A histidine on one of the target's strands lay at the heart of the site, with a tyrosine, a methionine and a leucine of the binder gathered against it. The target was the acetyltransferase YpeA from Piscirickettsia, and the binder was a 66-residue minibinder. Nothing here was measured: every structure and every effect on binding was predicted.

Target sequence: MEKNQAGLSLRKVSVEDIATLFAIEQCAYEEGWSSDIMHLLLRTEHYYGRVLESKINGSVSGYCFFSLIVDECHLLNLCIMPELQGQGYGHYLLDAIVKEVMGQGASDVFLEVRESNLAALKLYNGYGFNELSRRKGYYPKGDGREDALVLVKNLEGN

Starting binder sequence: SWAAETREAIEVLAERFGVELEIPESEDELRQMYMSLLSALTRPKKGEIMEAEIMGKTFPVTVRAN

The predicted pose of the binder on its target:
Amino acid sequence: MEKNQAGLSLRKVSVEDIATLFAIEQCAYEEGWSSDIMHLLLRTEHYYGRVLESKINGSVSGYCFFSLIVDECHLLNLCIMPELQGQGYGHYLLDAIVKEVMGQGASDVFLEVRESNLAALKLYNGYGFNELSRRKGYYPKGDGREDALVLVKNLEGN
Amino acid sequence: SWAAETREAIEVLAERFGVELEIPESEDELRQMYMSLLSALTRPKKGEIMEAEIMGKTFPVTVRAN
Repeated sequence: MEKNQAGLSLRKVSVEDIATLFAIEQCAYEEGWSSDIMHLLLRTEHYYGRVLESKINGSVSGYCFFSLIVDECHLLNLCIMPELQGQGYGHYLLDAIVKEVMGQGASDVFLEVRESNLAALKLYNGYGFNELSRRKGYYPKGDGREDALVLVKNLEGN
Repeated sequence: SWAAETREAIEVLAERFGVELEIPESEDELRQMYMSLLSALTRPKKGEIMEAEIMGKTFPVTVRAN
């Protein structure tokens, strides 16, 4: 149980957040999203961003970008501040996003993840995501390529 | 409908990448195309031409300036 996250809240990403999120993205990924992509998504219909922040001091613990079209949600990016990883913040953020989109009528959540990202796979499998398909050689990996796993969680009946 | 809104979203992304796509009618293919475009969104650097694979076809992709 992730009770130490009780002082966290979820709020919408604003343009003023992007510099902070970009800094986290650069620390968390070798080739992460650019700030231009974050700006584009915030001004494009069907795309949404949420920040996981401390209620006490407003510090950012993580963030998520997703699309929601009618009843289908696609998780595009879910990132936890590196020094907070491995402490349940990913599950907390994922759960908060899923509950939000379910309340907005989502019936399925889709995502793609590197087959070698064992921590993310453990998170999603433990949350009830299942493999739907595999995209061969989808991600770059060094001077070669790596498969993406397409995962889905059906929200009906929850 | 989901299909109609997803087609529109695909058209926006296709324009962003500078590609012309034959948009499929089946929902499974629409979803696959949409997911492929979303994943490709974060790969092209602004002003660079890169190749993306969408529905088994390879396209040159450029991130357009607004």

That histidine was His74, and the binder's Tyr34, Met35 and Leu38 reached it from helix 2. From helix 1, binder Trp2 covered target Ile69, Val70 and Glu72. Each round edited the baseline, meaning the best binder up to that point.

## Round 1: Arg31 and Arg43

Arg31→Trp and Arg43→Trp, both in helix 2, greatly reduced predicted binding. Binder Arg31 had formed a salt bridge with target Glu72 and rested against Phe110, while binder Arg43 had hydrogen-bonded to the backbone of target Tyr138. The variant could not be placed reliably on the target, and neither edit could be blamed alone.

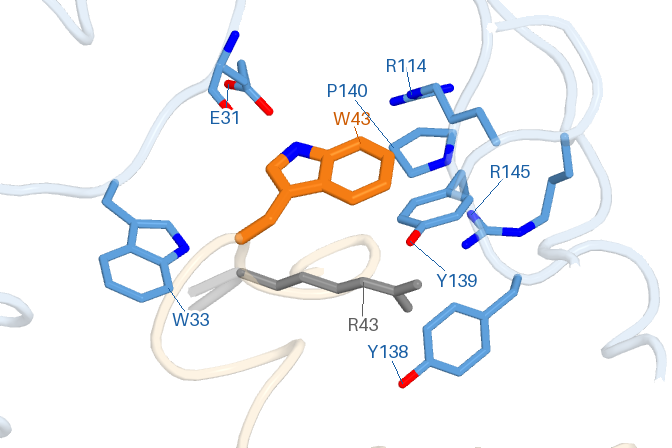
Arg43→Trp overlaid on the earlier pose near target Tyr138, Tyr139 and Arg145, with the old side chain gray, the new one orange and target residues blue. Each close-up shows one of several predicted models, with close polar atoms joined by dashes; a bond that most other predictions lack is treated as absent in the text.

## Round 2: Ser36

With Ser36→Asp, computed binding went up sharply. The serine in helix 2 had hydrogen-bonded to target Arg135, and the aspartate made a salt bridge with it instead. Pairing opposite charges probably outweighed the loss of binder Met35's contact with target Glu112. The edit entered the baseline.

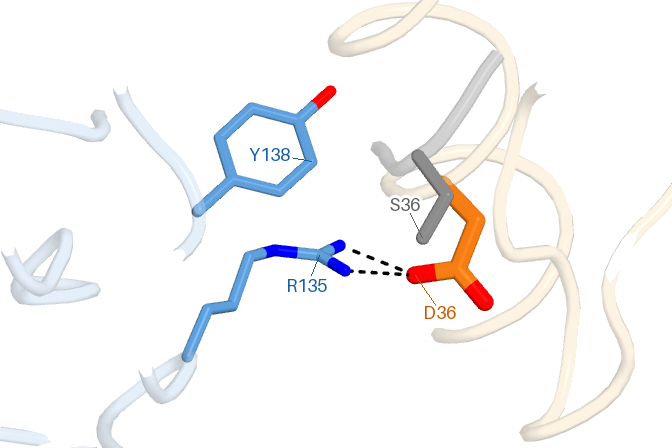
Ser36→Asp beside target Arg135 and Tyr138.

## Round 3: Pro44 and Val63

The loop edits Pro44→Ala and Val63→Leu came out ahead in the prediction and were kept. Ala44 gave up the proline's packing against target Glu31 and Tyr139, only brushing Ser34 and Ile37. Leu63 grazed target Ile37 and Leu40, where valine had made no lasting contact, and binder Lys46 settled against target Asp36. The loops may have fitted better, but these light contacts did not clearly explain the gain.

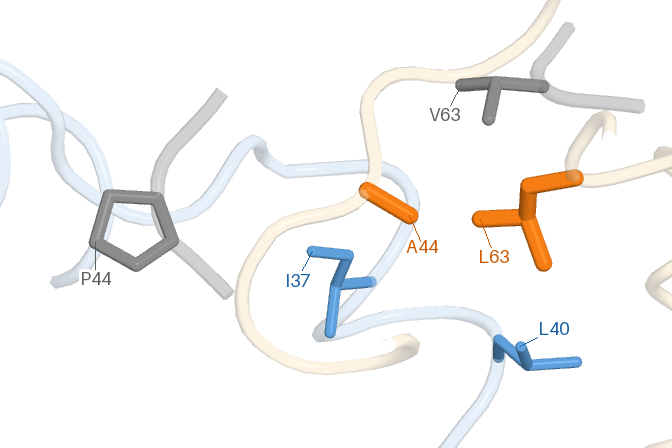
Pro44→Ala and Val63→Leu near target Ile37 and Leu40, with the old binder overlaid on the new pose.

## Round 4: Tyr34

Tyr34→Glu was expected to hurt badly and was dropped. The tyrosine had hydrogen-bonded to target Ser67 and laid its ring against Ile69 and His74, whereas glutamate merely skimmed Tyr47, Ser67 and Ile69. Binder Leu38 also lost target His74, and binder Thr42 lost its backbone hydrogen bond to target Trp33. A smaller, charged side chain seemed a poor substitute for the ring.

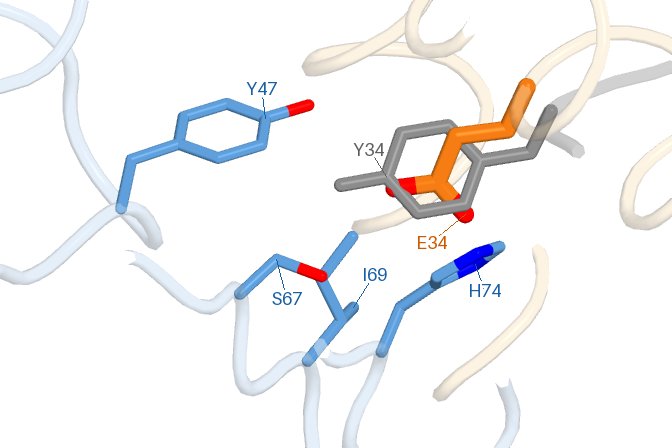
Tyr34→Glu among target Tyr47, Ser67, Ile69 and His74.

## Round 5: Glu5 and Leu38

Glu5→Asp with Leu38→Val fell far behind the baseline in the prediction. In helix 1, Asp5 lost the glutamate's contact with target His46 and scarcely reached Ile69 and Val70. Leu38 had spanned target Tyr47, His74 and Leu76, of which valine retained only Leu76. Both edits shortened a side chain, so lost reach was a plausible cause at either position.

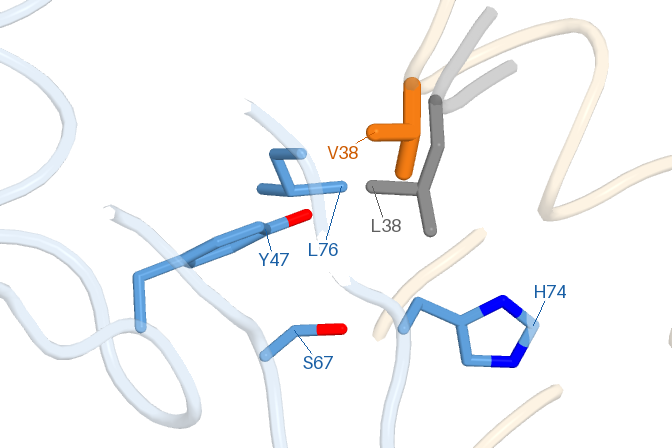
Leu38→Val with target Tyr47, Ser67, His74 and Leu76.

## Round 6: Arg31

Arg31→Leu alone sent computed binding steeply down, leaving no dependable model of the complex. Leucine could in principle pack against target Phe110 as arginine had, but it could not pair with Glu72. The result suggested that this position needed arginine's charge, its length or both.

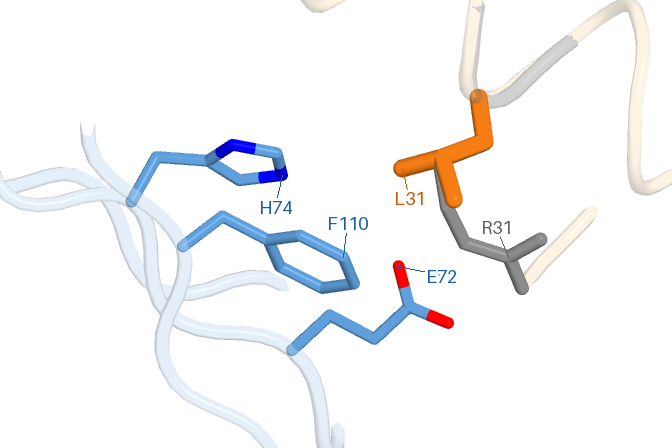
Arg31→Leu overlaid on the earlier pose beside target Glu72, His74 and Phe110.

## Round 7: Helix 2 and the following loop

Together, Leu38→Pro, Ala40→Val, Ala44→Ser and Lys46→Ile strongly reduced predicted binding. The binder shifted, with Pro38 meeting target Ile37, Leu41 and Tyr47 but leaving His74 and Leu76. The other edited positions lost touch with the target, and hydrogen bonds to target Ser67 and Tyr138 disappeared. Proline may have distorted the helix, although its effect was not isolated.

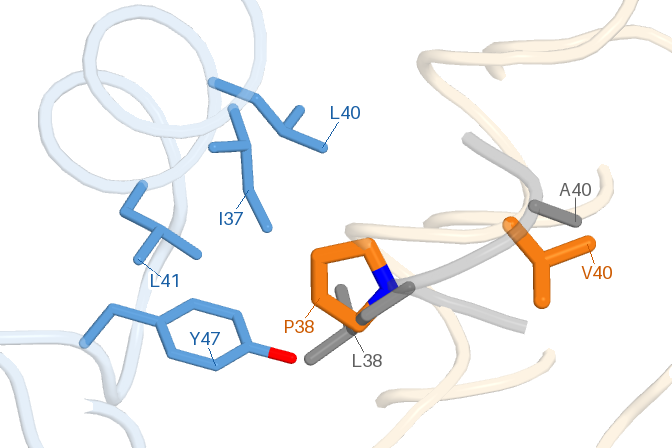
Leu38→Pro and Ala40→Val near target Ile37, Leu41 and Tyr47, with the old binder overlaid on the new pose.

## Round 8: Thr6

Predicted binding was reduced by Thr6→Ile in helix 1. Isoleucine packed against target Ile69, which threonine had only grazed, and binder Glu5 traded packing against target His46 for a hydrogen bond to it and contact with Val70. These contacts did not explain the decline. Threonine stayed.

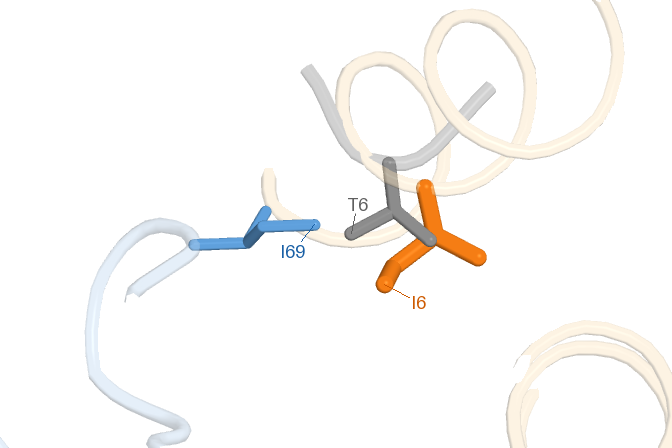
Thr6→Ile next to target Ile69.

## Round 9: Ala65

Ala65→Val improved predicted binding and joined the baseline. Alanine, in the binder's terminal loop, had no stable partner. Valine lay against target Asp36 and made a backbone hydrogen bond with target Arg43, while binder Leu41 gained contact with target Tyr47. The larger side chain probably helped anchor the tail to the target's helix.

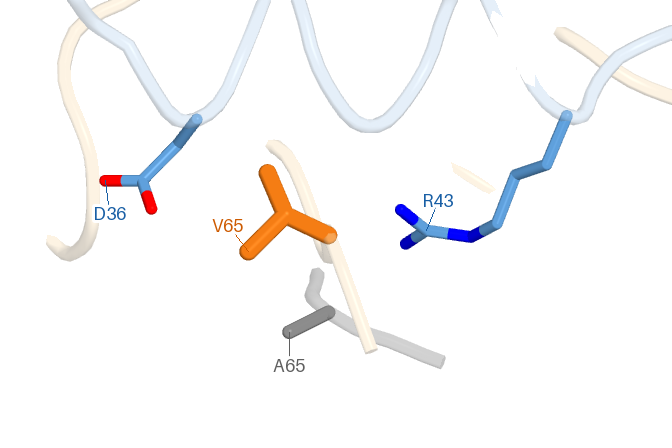
Ala65→Val with target Asp36 and Arg43.

## Round 10: Thr6

After Thr6→Asp, computed binding dropped a long way. Threonine had sat at the edge of target Ile69, and the variant had no trustworthy placement. A charge beside that nonpolar residue may have been costly, as may aspartate's weak tendency to form helices.

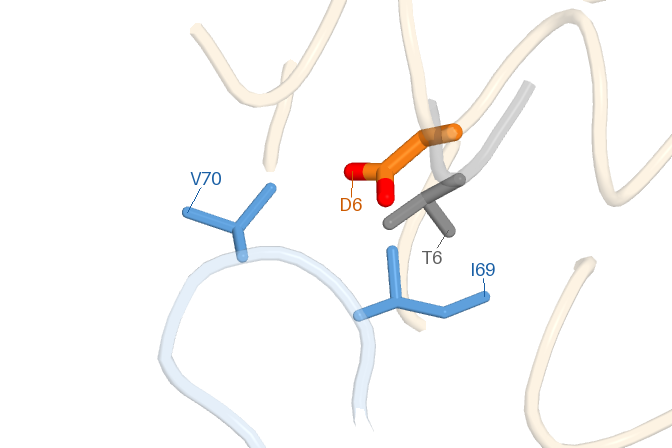
Thr6→Asp near target Ile69 and Val70.

## Round 11: Glu27

Glu27→Lys left predicted binding essentially unchanged and was not adopted. The helix 2 glutamate had made no persistent contact, and lysine only just reached target Glu72. Opposite charges apparently gained little from so glancing an approach.

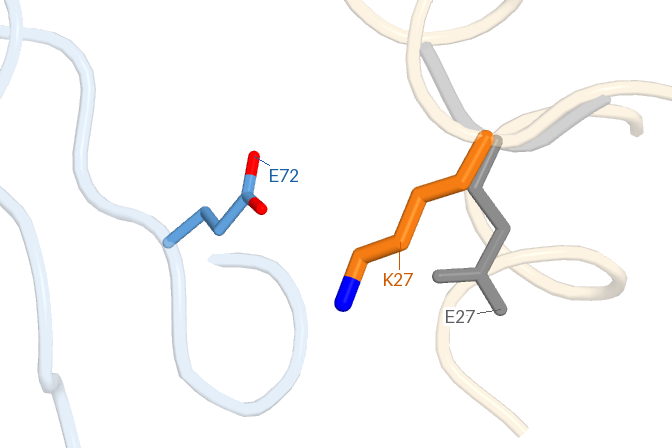
Glu27→Lys near target Glu72.

## Round 12: Both helices

The combination of Thr6→Gly, Arg31→Leu, Asp36→Thr and Leu38→Asp came out far behind in the prediction. No reliable complex emerged. The edits removed the salt-bridge partners of target Glu72 and Arg135, put a charge where leucine had packed, and placed flexible glycine in helix 1. Arg31→Leu had already been very damaging alone, so the others' shares were unknown.

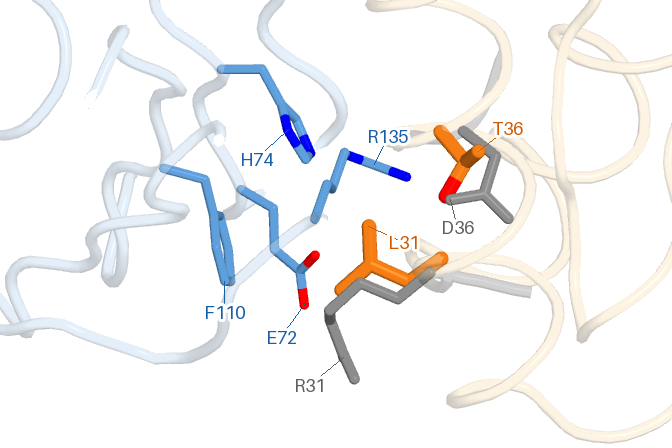
Arg31→Leu and Asp36→Thr overlaid on the earlier pose with target Glu72, Phe110 and Arg135.

## Round 13: Leu38

Leu38→Phe was expected to hurt severely. Yet phenylalanine kept leucine's contacts with target Tyr47, His74 and Leu76 and added Leu75, so lost contacts could not account for the result. The rigid ring may have suited this space less well than leucine's branched shape.

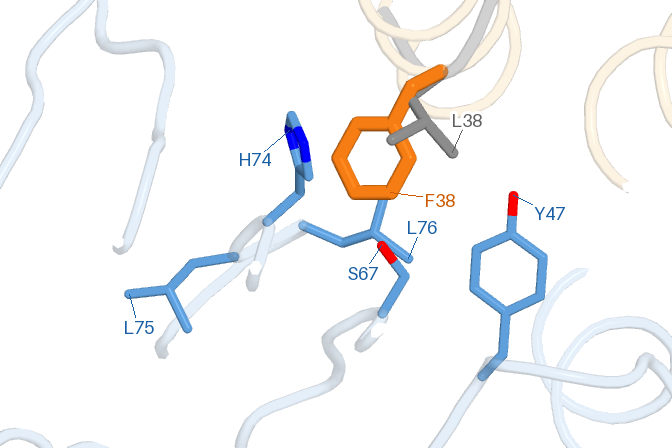
Leu38→Phe among target Tyr47, His74, Leu75 and Leu76.

## Round 14: Leu38 and Thr42

Computed binding went down with Leu38→Tyr and Thr42→Ile. Tyr38 hydrogen-bonded to target His74 and kept Leu76 but lost Tyr47. A turn along the helix, Ile42 still met target Trp33 and gained Ile37, but lacked threonine's backbone hydrogen bond to Trp33 and its contact with Leu76. Binder Arg31 and Met35 also lost some packing, suggesting that the added bulk unsettled helix 2.

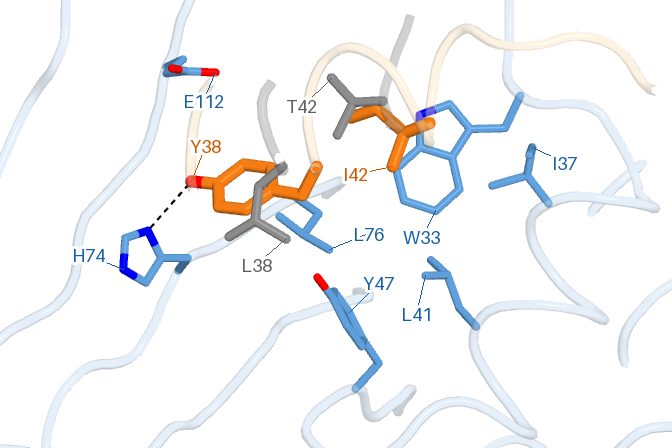
Leu38→Tyr and Thr42→Ile with target Trp33, Ile37, Tyr47, His74 and Leu76.

## Round 15: Helix, loops and strand

Glu27→Lys, Lys46→Pro, Phe59→His and Arg64→Asp together improved predicted binding and became the baseline. Loop position 46 switched from target Asp36 to Ile37, a reasonable nonpolar partner for proline. Asp64 lost arginine's faint contact with target Leu40, against which binder Val65 now packed. Position 59, in strand 2, stayed off the interface, and Lys27 again brushed target Glu72. Since Glu27→Lys alone had been neutral, better loop packing was a plausible explanation, though no single edit could be credited.

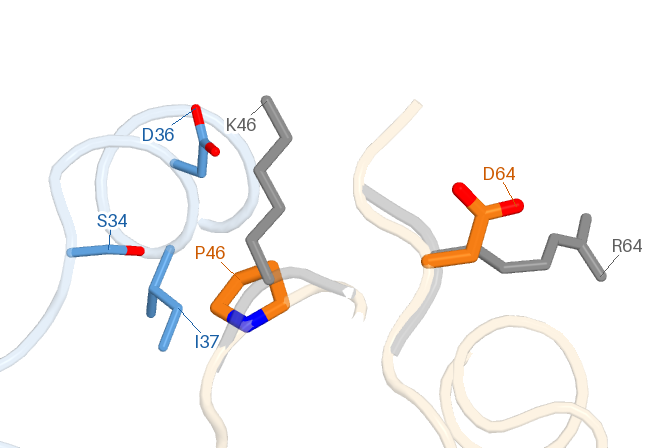
Lys46→Pro and Arg64→Asp with target Ser34, Asp36 and Ile37.

## Round 16: Both helices and a loop

Glu5→His, Thr6→Trp, Ser39→His and Leu63→Ser caused a large fall in computed binding. His5 left target His46 for Val70, and Trp6 took over target Ile69 and Glu72 from binder Trp2. His39 packed against target Tyr138 and Tyr139 and bonded to the former's backbone, but lost serine's hydrogen bond to Glu112. Ser63 lost touch with the target. Any of these changes might have outweighed a new salt bridge between binder Lys27 and target Asp71.

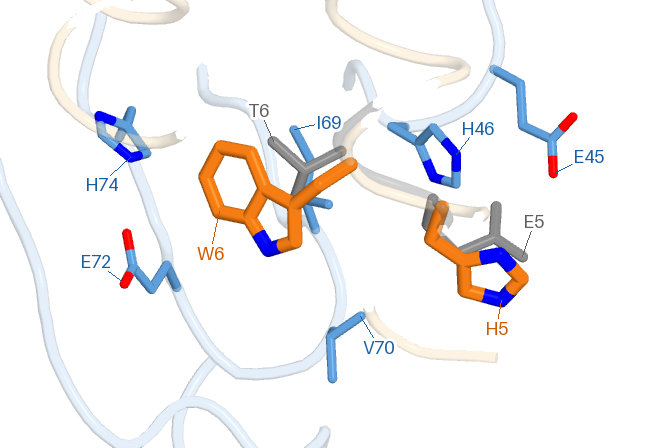
Glu5→His and Thr6→Trp near target His46, Ile69, Val70 and Glu72.

## Round 17: Met35

With Met35→Leu, predicted binding stayed about the same, and methionine was retained. Leucine reproduced the packing against target His74 and Phe110 and the backbone hydrogen bond to Arg135, so either nonpolar side chain seemed adequate. A new salt bridge from binder Lys45 to target Glu31 brought no evident net benefit.

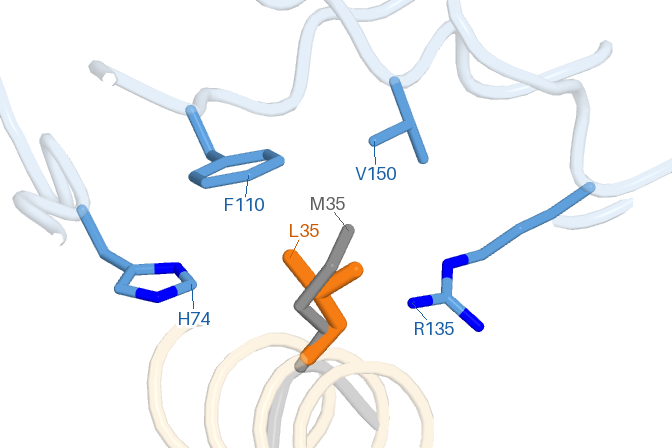
Met35→Leu among target His74, Phe110, Arg135 and Val150.

## What the target favored

The best design was the round 15 baseline, far ahead of the start in predicted binding. It carried Glu27→Lys, Ser36→Asp, Pro44→Ala, Lys46→Pro, Phe59→His, Val63→Leu, Arg64→Asp and Ala65→Val, and its interface was modelled with confidence.

Final binder sequence: SWAAETREAIEVLAERFGVELEIPESKDELRQMYMDLLSALTRAKPGEIMEAEIMGKTHPVTLDVN

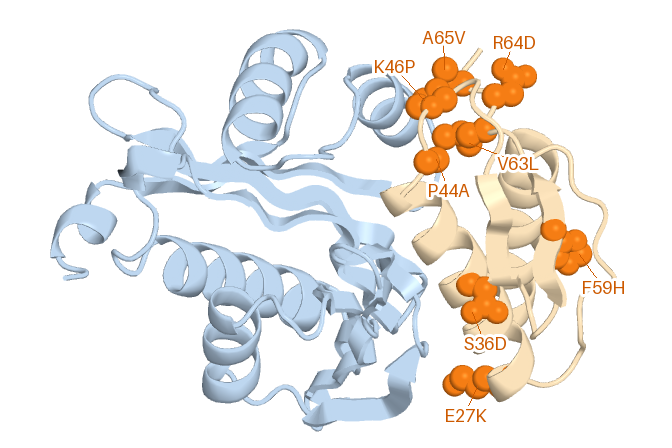
The final complex, with the target pale blue, the binder pale orange and side chains that differ from the start as orange spheres.

The predictions favored a binder whose helix 2 combined close packing with matched charges: arginine at 31 for target Glu72, and aspartate at 36 for target Arg135. Around target His74, they favored tyrosine at 34, methionine or leucine at 35, and leucine at 38, where every variant with a replacement fell behind. Binder Ser39, Thr42 and Arg43 supplied hydrogen bonds, though none was tested alone. At the edges, the preferred design held Trp2 against target Ile69, kept threonine at 6, and set nonpolar Pro46 and Val65 against the target helix bearing Ile37 and Leu40.

The predictions argued against removing Arg31, placing acidic residues at binder positions 6 or 34, and adding bulk at 6 or 38, even when the larger side chain touched more of the target.